Engineer: The target is the GatB/YqeY domain-containing protein.
Target sequence: MSLKEKISADLKEAMKARDQVRVDTLRSALSAFSYKKLEAKPSGKNAEGDGAASEKSELSHEEELAVLQKQVKQRNDSIAEFTKANRAELVSKEVIERDILATYLPAQKSEAEVRELVKVIIDGLPAEGRNQGGAMKAVMPQLKGLADGNLVRQIVTDLLK
Starting binder: SKGLSGAELKEEAEDKLADFEVDMVKRPMPGQENVVMIVKRAREMIYNTPPGDKEKIKRIIRNAIRQLEREIRKLGPGLAEITRKLIEDLRALL

In silico complex, binder last:
């Protein structure tokens, strides 16, 4: 079952239970999936616009994870902002929404966990592959969806020196 | 209606209405706003109706069907077909 299907089923149950925070959160996630599909096939931008966008191809699992990770990141950014502004009620709302979305993602790795994994992978590469491109190609399949891509890239750069 | 208790009728109707709303979120169609509003209102009214008040639940369903039948005449063929299917499913509960 895809994340889109799982989220759709959970949205239906949230509607029936009148869990409005969950309804709004899951509705936003489904809308983000729909928007991502349009970006992958930009017919709506190049055409006048209506029917061509409907042929989609479904998002891959990795694309669904990336969409949800972006949604979680946006809420973490808002949490930091509202915390700084001392708006505790807005922080609480964002935390609830983020935690709902996070249940659909695998557990995220800490910086230390990422660094250890990247080190092991780089140490196992042949000398010809020990460069930024080769290292990233080797680590990303194991870390995609589990860690921030910029963090991974920076750690790879650090460990290759 | 056909042997459904008030609680079963309430659950089945809420389920059919919620499925339609989820489908419209997943695949938005031009002109869906009024039909989505009718469906959402009916689901909310049914939710607020005790399952023991089966006749009120039936009235809410009948009213939603009438409103949807009126809207169908204004819809493009794809949305009309989906809406007609919902009407059939709701009518089967009565």
Nothing here has been tested at the bench; the structures and every effect on binding are a model's predictions. Take the starting binder as the template. The first step makes two mutations: D19->N on the first helix and E44->N on the second. Would this variant bind the target better or worse than the template?

Analyst: Worse than the template, and by a wide margin, according to the prediction. In the template, D19 lies against the target's K12 and forms a salt bridge with it, while E44 only grazes the target's R18. With both changed, the model no longer settles on a binding pose, so there are no new contacts to compare. Asparagine is neutral, so losing the charge pairing with K12 probably hurts, though the step can't separate the two mutations. The template stays as it was.

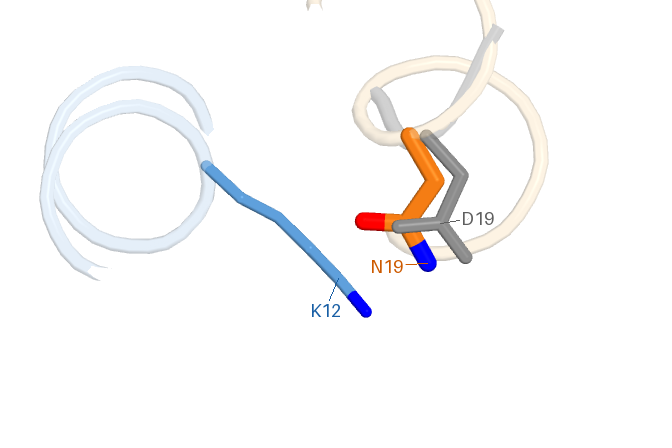
D19->N laid onto the earlier pose beside the target's K12, with the old side chain gray, the new one orange and the target blue. The close-ups each come from a single predicted structure, whose polar contacts are dashed; the text follows the consensus of the predictions, so the two can differ.

Engineer: The next step combines D15->E and E21->T on the first helix with N48->F on the second. Where does it stand relative to the template in terms of binding the target?

Analyst: Far behind the template, by the model's estimate. Before the change, D15 forms salt bridges with the target's K12 and K16, E21 rests on the target's M15, and N48 has only slight contact with R18. Afterwards the predicted pose is too uncertain to read. D15->E keeps the negative charge, so charge loss at 15 isn't the explanation. Threonine is smaller than glutamate and may cover M15 less well, but any of the three could be responsible. None is kept.

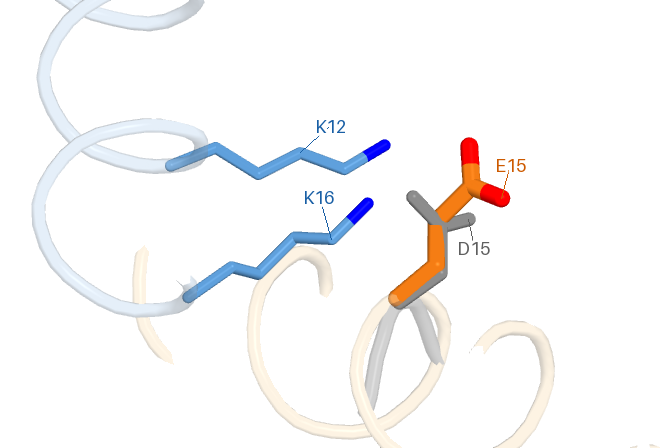
D15->E laid onto the earlier pose, with the target's K12 and K16.

Engineer: Now E14->D on the first helix together with Y47->R on the second. Does the pair strengthen or weaken the complex?

Analyst: It weakens it, and the predicted drop is large. Y47 lies against the target's R18 in the template; E14 has no lasting contact with the target. The variant gives no dependable pose. An arginine at 47 would put a positive charge near R18, which is already positive, and that repulsion is a likely contributor. The contacts say nothing about what E14->D adds, and the template is unchanged.

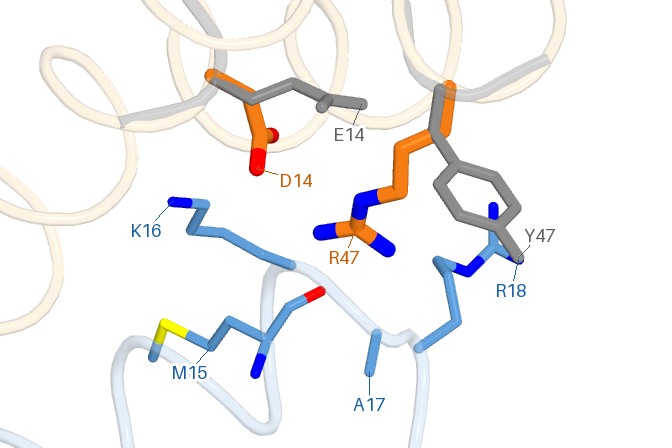
Y47->R and E14->D laid onto the earlier pose, with the target's M15, K16, A17 and R18.

Engineer: Three mutations next: A18->K and V22->A on the first helix, R43->W on the second. Better or worse than the template?

Analyst: Much worse than the template, the model predicts. V22 is a central contact, touching the target's S8, L11, K12 and M15. A18 sits lightly near K12 and M15, and R43 covers M15 while its side chain hydrogen-bonds to that residue's backbone. No reliable arrangement survives the triple change. Cutting valine down to alanine probably gives up greasy surface against L11 and M15, but the blame can't be divided among the three. The template carries on untouched.

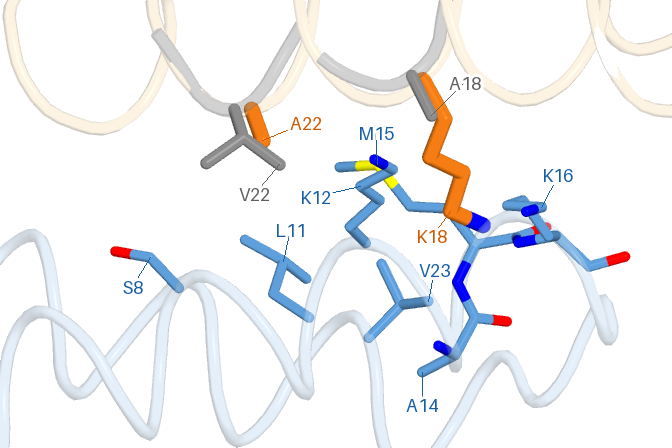
V22->A and A18->K laid onto the earlier pose, with the target's S8, L11, K12, A14, M15, K16 and V23.

Engineer: K26->R, at the end of the first helix, comes next, paired with E44->N on the second. Where does this one stand?

Analyst: A long way behind the template, as computed. K26 lies along the target's K4 and S8, and E44 has its faint contact with R18. The variant has no pose the model trusts. K26->R swaps one positive side chain for another, so the contacts offer no clear reason for so large a loss. E44->N has now been part of two predicted failures, each time with a partner. Neither mutation is carried forward.

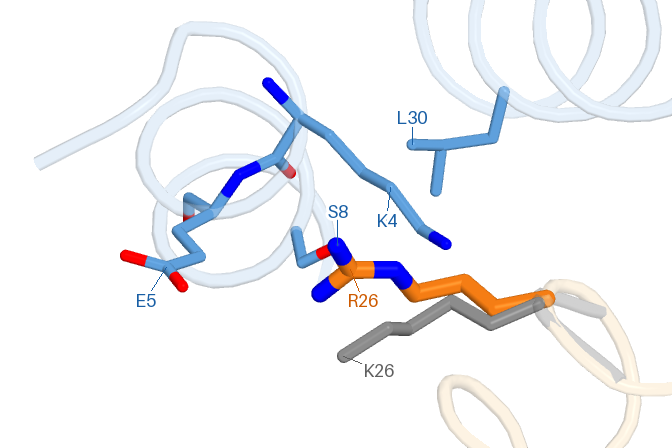
K26->R laid onto the earlier pose, with the target's K4, E5, S8 and L30.

Engineer: A single mutation this time: E14->Y on the first helix. Does it strengthen or weaken the complex?

Analyst: It is predicted to weaken the complex severely. E14 makes no steady contact with the target in the template, and with tyrosine there the model can't place the binder with confidence. Because nothing else changes, the loss belongs to this mutation, but the contacts don't explain it. The template keeps its glutamate.

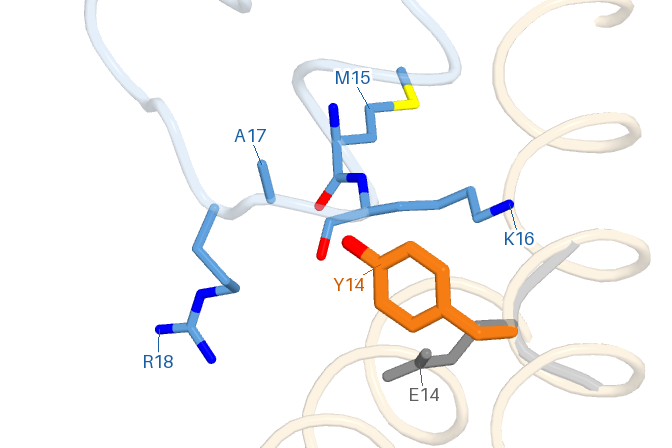
E14->Y laid onto the earlier pose, with the target's M15, K16, A17 and R18.

Engineer: Another single mutation: R43->M on the second helix. Better or worse than the template?

Analyst: Far better than the template, by prediction. R43 covers the target's M15 and hydrogen-bonds to its backbone. M43 loses that hydrogen bond but still covers M15, and nearby E44 now rests against R18. This stretch of the target is rich in positive charge, with K12, K16 and R18, so an uncharged, greasy side chain probably suits it better than arginine. R43->M joins the template.

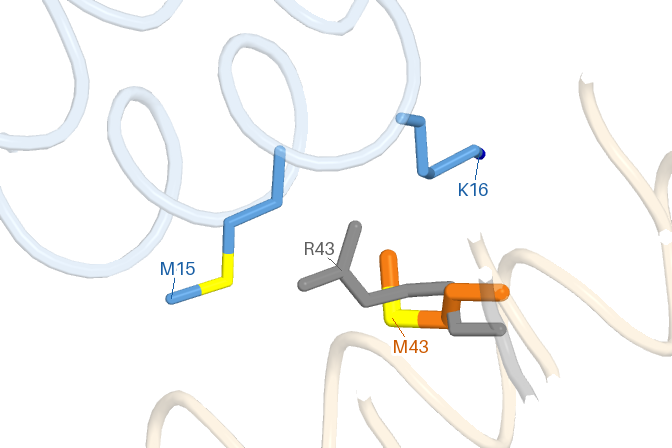
R43->M with the target's M15 and K16.

Engineer: On the template with M43, the next step makes D15->Y and A18->G on the first helix and E44->D on the second. Where does it stand?

Analyst: Far behind the new template, the model suggests. There, D15 forms salt bridges with the target's K12 and K16, A18 touches K16, and E44 lies against R18. The variant's pose can't be trusted, so none of these contacts can be followed. Tyrosine has no negative charge to offer the two lysines, which is a reasonable suspect, but three mutations came together. All are dropped.

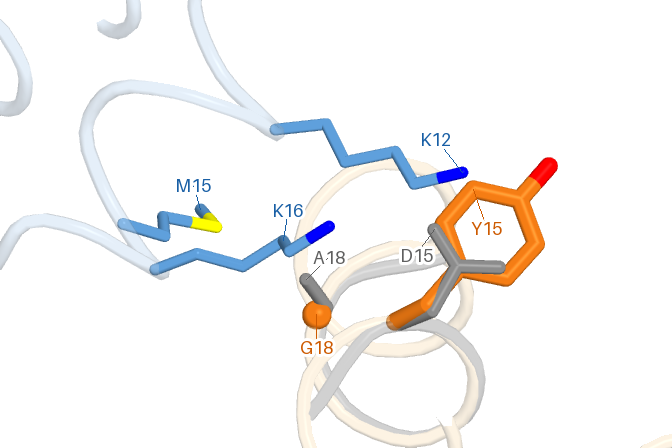
D15->Y and A18->G laid onto the earlier pose, with the target's K12, M15 and K16.

Engineer: D15->E now gets a step to itself. Does it strengthen or weaken the complex?

Analyst: It weakens it, by a clear but not drastic predicted amount. This time the pose holds. E15 keeps the salt bridges with the target's K12 and K16 and also lies against K12, while D19 loses its packing there. The longer acid also comes close to the target's E13, and that repulsion between like charges may be the cost. Aspartate stays in the template.

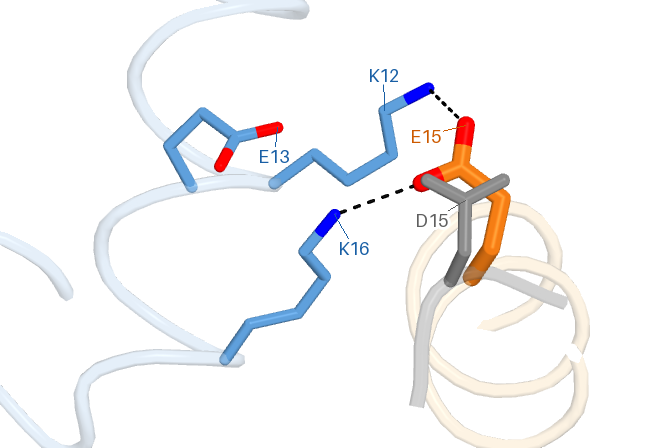
D15->E with the target's K12, E13 and K16.

Engineer: Next, V25->L near the end of the first helix, with Y47->M on the second. Better or worse than the template?

Analyst: Neither; the model puts them about level. L25 still covers the target's R27 and L30, and its backbone gains a hydrogen bond to S34. Y47 touches only R18, whereas M47 reaches M15, K16 and R18 and adds a backbone hydrogen bond to R18. N48 also gains a hydrogen bond to R18. Against that, V22 and M43 lose their packing on M15, and E44 loses its packing on R18. The gains and losses seem to cancel, and the template stays as it was.

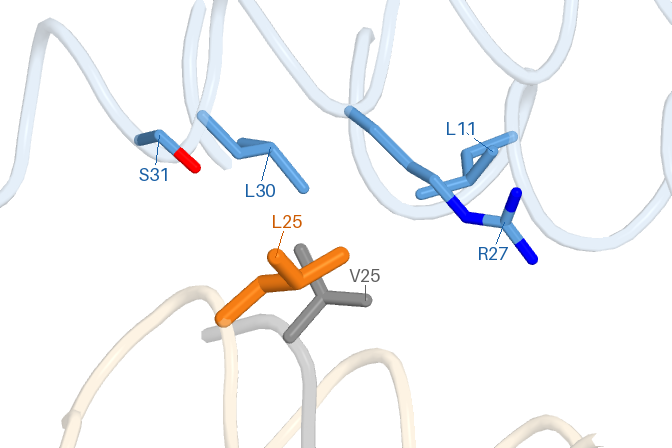
V25->L with the target's L11, R27, L30 and S31.

Engineer: Two more on the first helix: E11->D and A18->V. Where does the variant stand?

Analyst: Well behind the template, as predicted. E11 forms a salt bridge with the target's K16; D11 has no steady contact, perhaps because its side chain is shorter. V18 trades A18's contact with K16 for contact with K12 and M15. Elsewhere, D19 no longer packs on K12, nor E44 on R18. The two mutations can't be judged separately, and neither is kept.

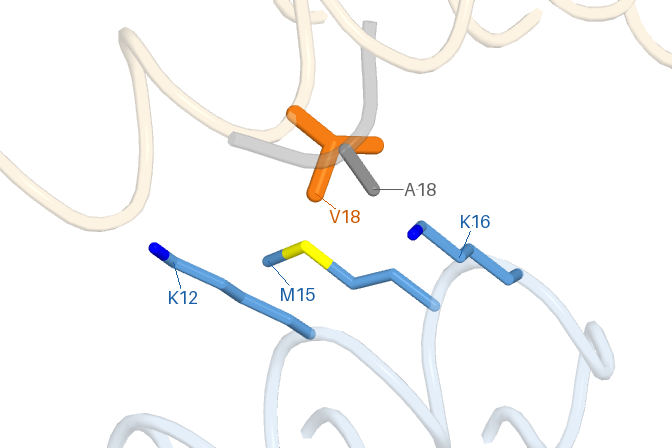
A18->V with the target's K12, M15 and K16.

Engineer: Position 14 again, alone: E14->H. Does it strengthen or weaken the complex?

Analyst: It weakens it greatly in the model's ranking. In the current template E14 just brushes the target's K16, and with histidine the binding pose becomes unreliable. So slight a contact doesn't account for so large a loss, and the cause stays open. Glutamate remains.

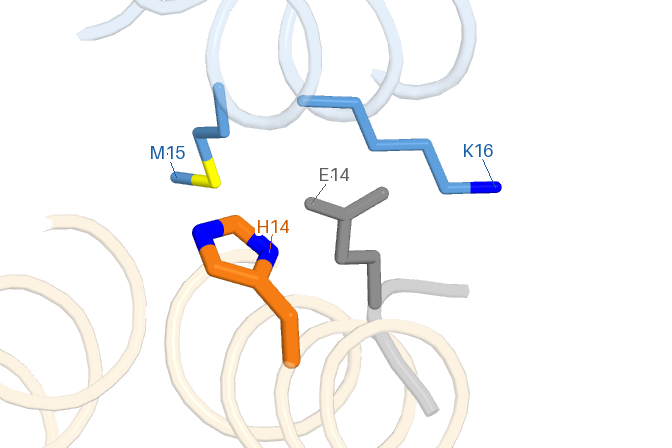
E14->H laid onto the earlier pose, with the target's M15 and K16.

Engineer: Three on the first helix: A18->V, E21->Q and V25->E. Better or worse than the template?

Analyst: Much worse, the prediction says. V18 again exchanges K16 for K12 and M15. Q21 stays on M15 but loses E21's salt bridge with the target's R27. E25 gains a salt bridge with that same arginine but gives up V25's contact with L30. D15 also loses its salt bridge with K12, D19 its packing on K12, and M43 its packing on M15. A charged side chain is probably a poor match for greasy L30, though the mutations aren't separated. The template is unchanged.

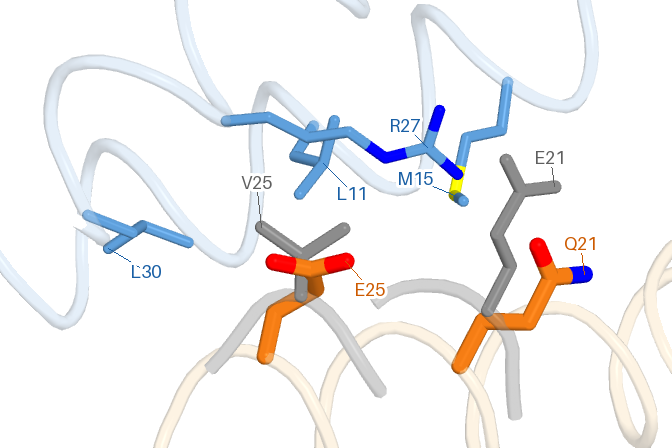
V25->E and E21->Q with the target's L11, M15, R27 and L30.

Engineer: Another three on the first helix: V22->I, V25->L and K26->Y. Where does this variant stand?

Analyst: Ahead of the template, by a clear predicted margin. I22 keeps V22's contacts with the target's S8, L11, K12 and M15, and L25 keeps R27 and L30. The main change is at 26: K26 touches only K4, while Y26 reaches K4, F33, K37 and E58, hydrogen-bonds to E58, and forms a backbone hydrogen bond to S34. The binder's own R27 gains a salt bridge with E58, though it also sits near positive K37. Tyrosine's broad aromatic ring likely helps here, but the three share the credit. All enter the template.

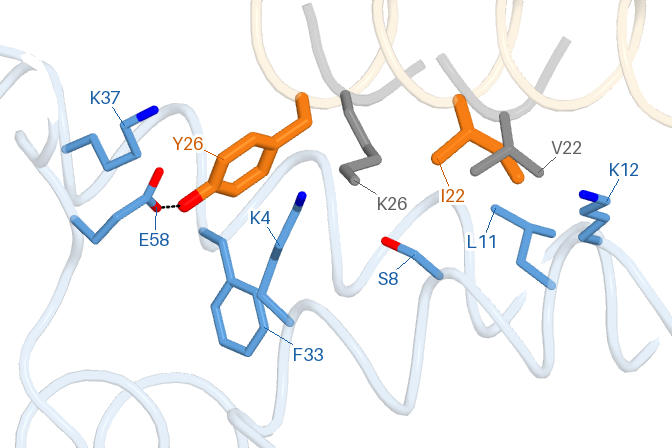
K26->Y and V22->I with the target's K4, S8, L11, K12, F33, K37 and E58.

Engineer: On that template, E21->Q on the first helix and Y47->M on the second. Does the pair strengthen or weaken the complex?

Analyst: It strengthens it, by a clear margin in the prediction. Q21 stays on the target's M15 but gives up E21's salt bridge with the target's R27. M47 covers K16 as well as R18, where Y47 covered R18 alone. A18 now touches M15, and N48 hydrogen-bonds to R18. Methionine's flexible, greasy side chain may suit this spot, but the pair can't be split. Both mutations are kept.

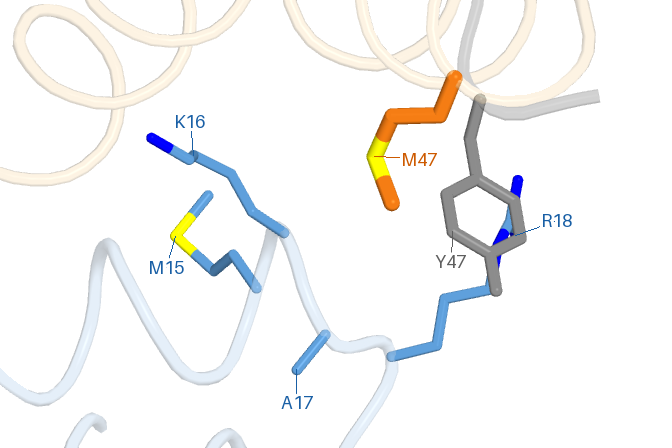
Y47->M with the target's M15, K16, A17 and R18.

Engineer: Which design finishes as the overall best?

Analyst: This last one, predicted to be far ahead of the starting binder. It carries E21->Q, V22->I, V25->L, K26->Y, R43->M and Y47->M, and its modelled interface is confident.
Final binder: SKGLSGAELKEEAEDKLADFQIDMLYRPMPGQENVVMIVKRAMEMIMNTPPGDKEKIKRIIRNAIRQLEREIRKLGPGLAEITRKLIEDLRALL

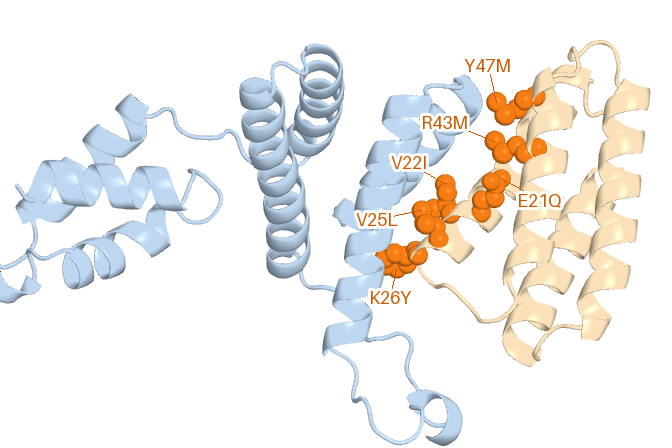
The whole final complex, with the target pale blue, the binder pale orange and the side chains that differ from the start shown as orange spheres.

Engineer: What does this target want from a binder?

Analyst: The predictions favor a first helix that pairs acids with the target's lysines and lays greasy side chains between them. D15 and D19 answer K16 and K12. At 15, glutamate alone does worse; at 19, only asparagine was tried, and with a partner. Position 22 favors a branched greasy residue against L11 and M15, and 25 favors leucine or valine over glutamate on L30. At 26, tyrosine spanning K4, F33, K37 and E58 looks better than lysine, though it arrived in company.

On the second helix, methionine at 43 is the best-supported change, since it was made alone. Methionine at 47 is level in one pairing and ahead in another, while arginine there, facing R18, belongs to a failed pair. E44 is best left as an acid near R18; asparagine and aspartate both appear only in losing combinations.

Some advice is less certain. Glutamine at 21 appears in one losing set and one winning pair. Every replacement of A18 fails, but never alone. E14 should stay, since tyrosine and histidine each fail alone there, for reasons the contacts don't show. Above all, the predictions favor avoiding added positive charge near K12, K16 and R18.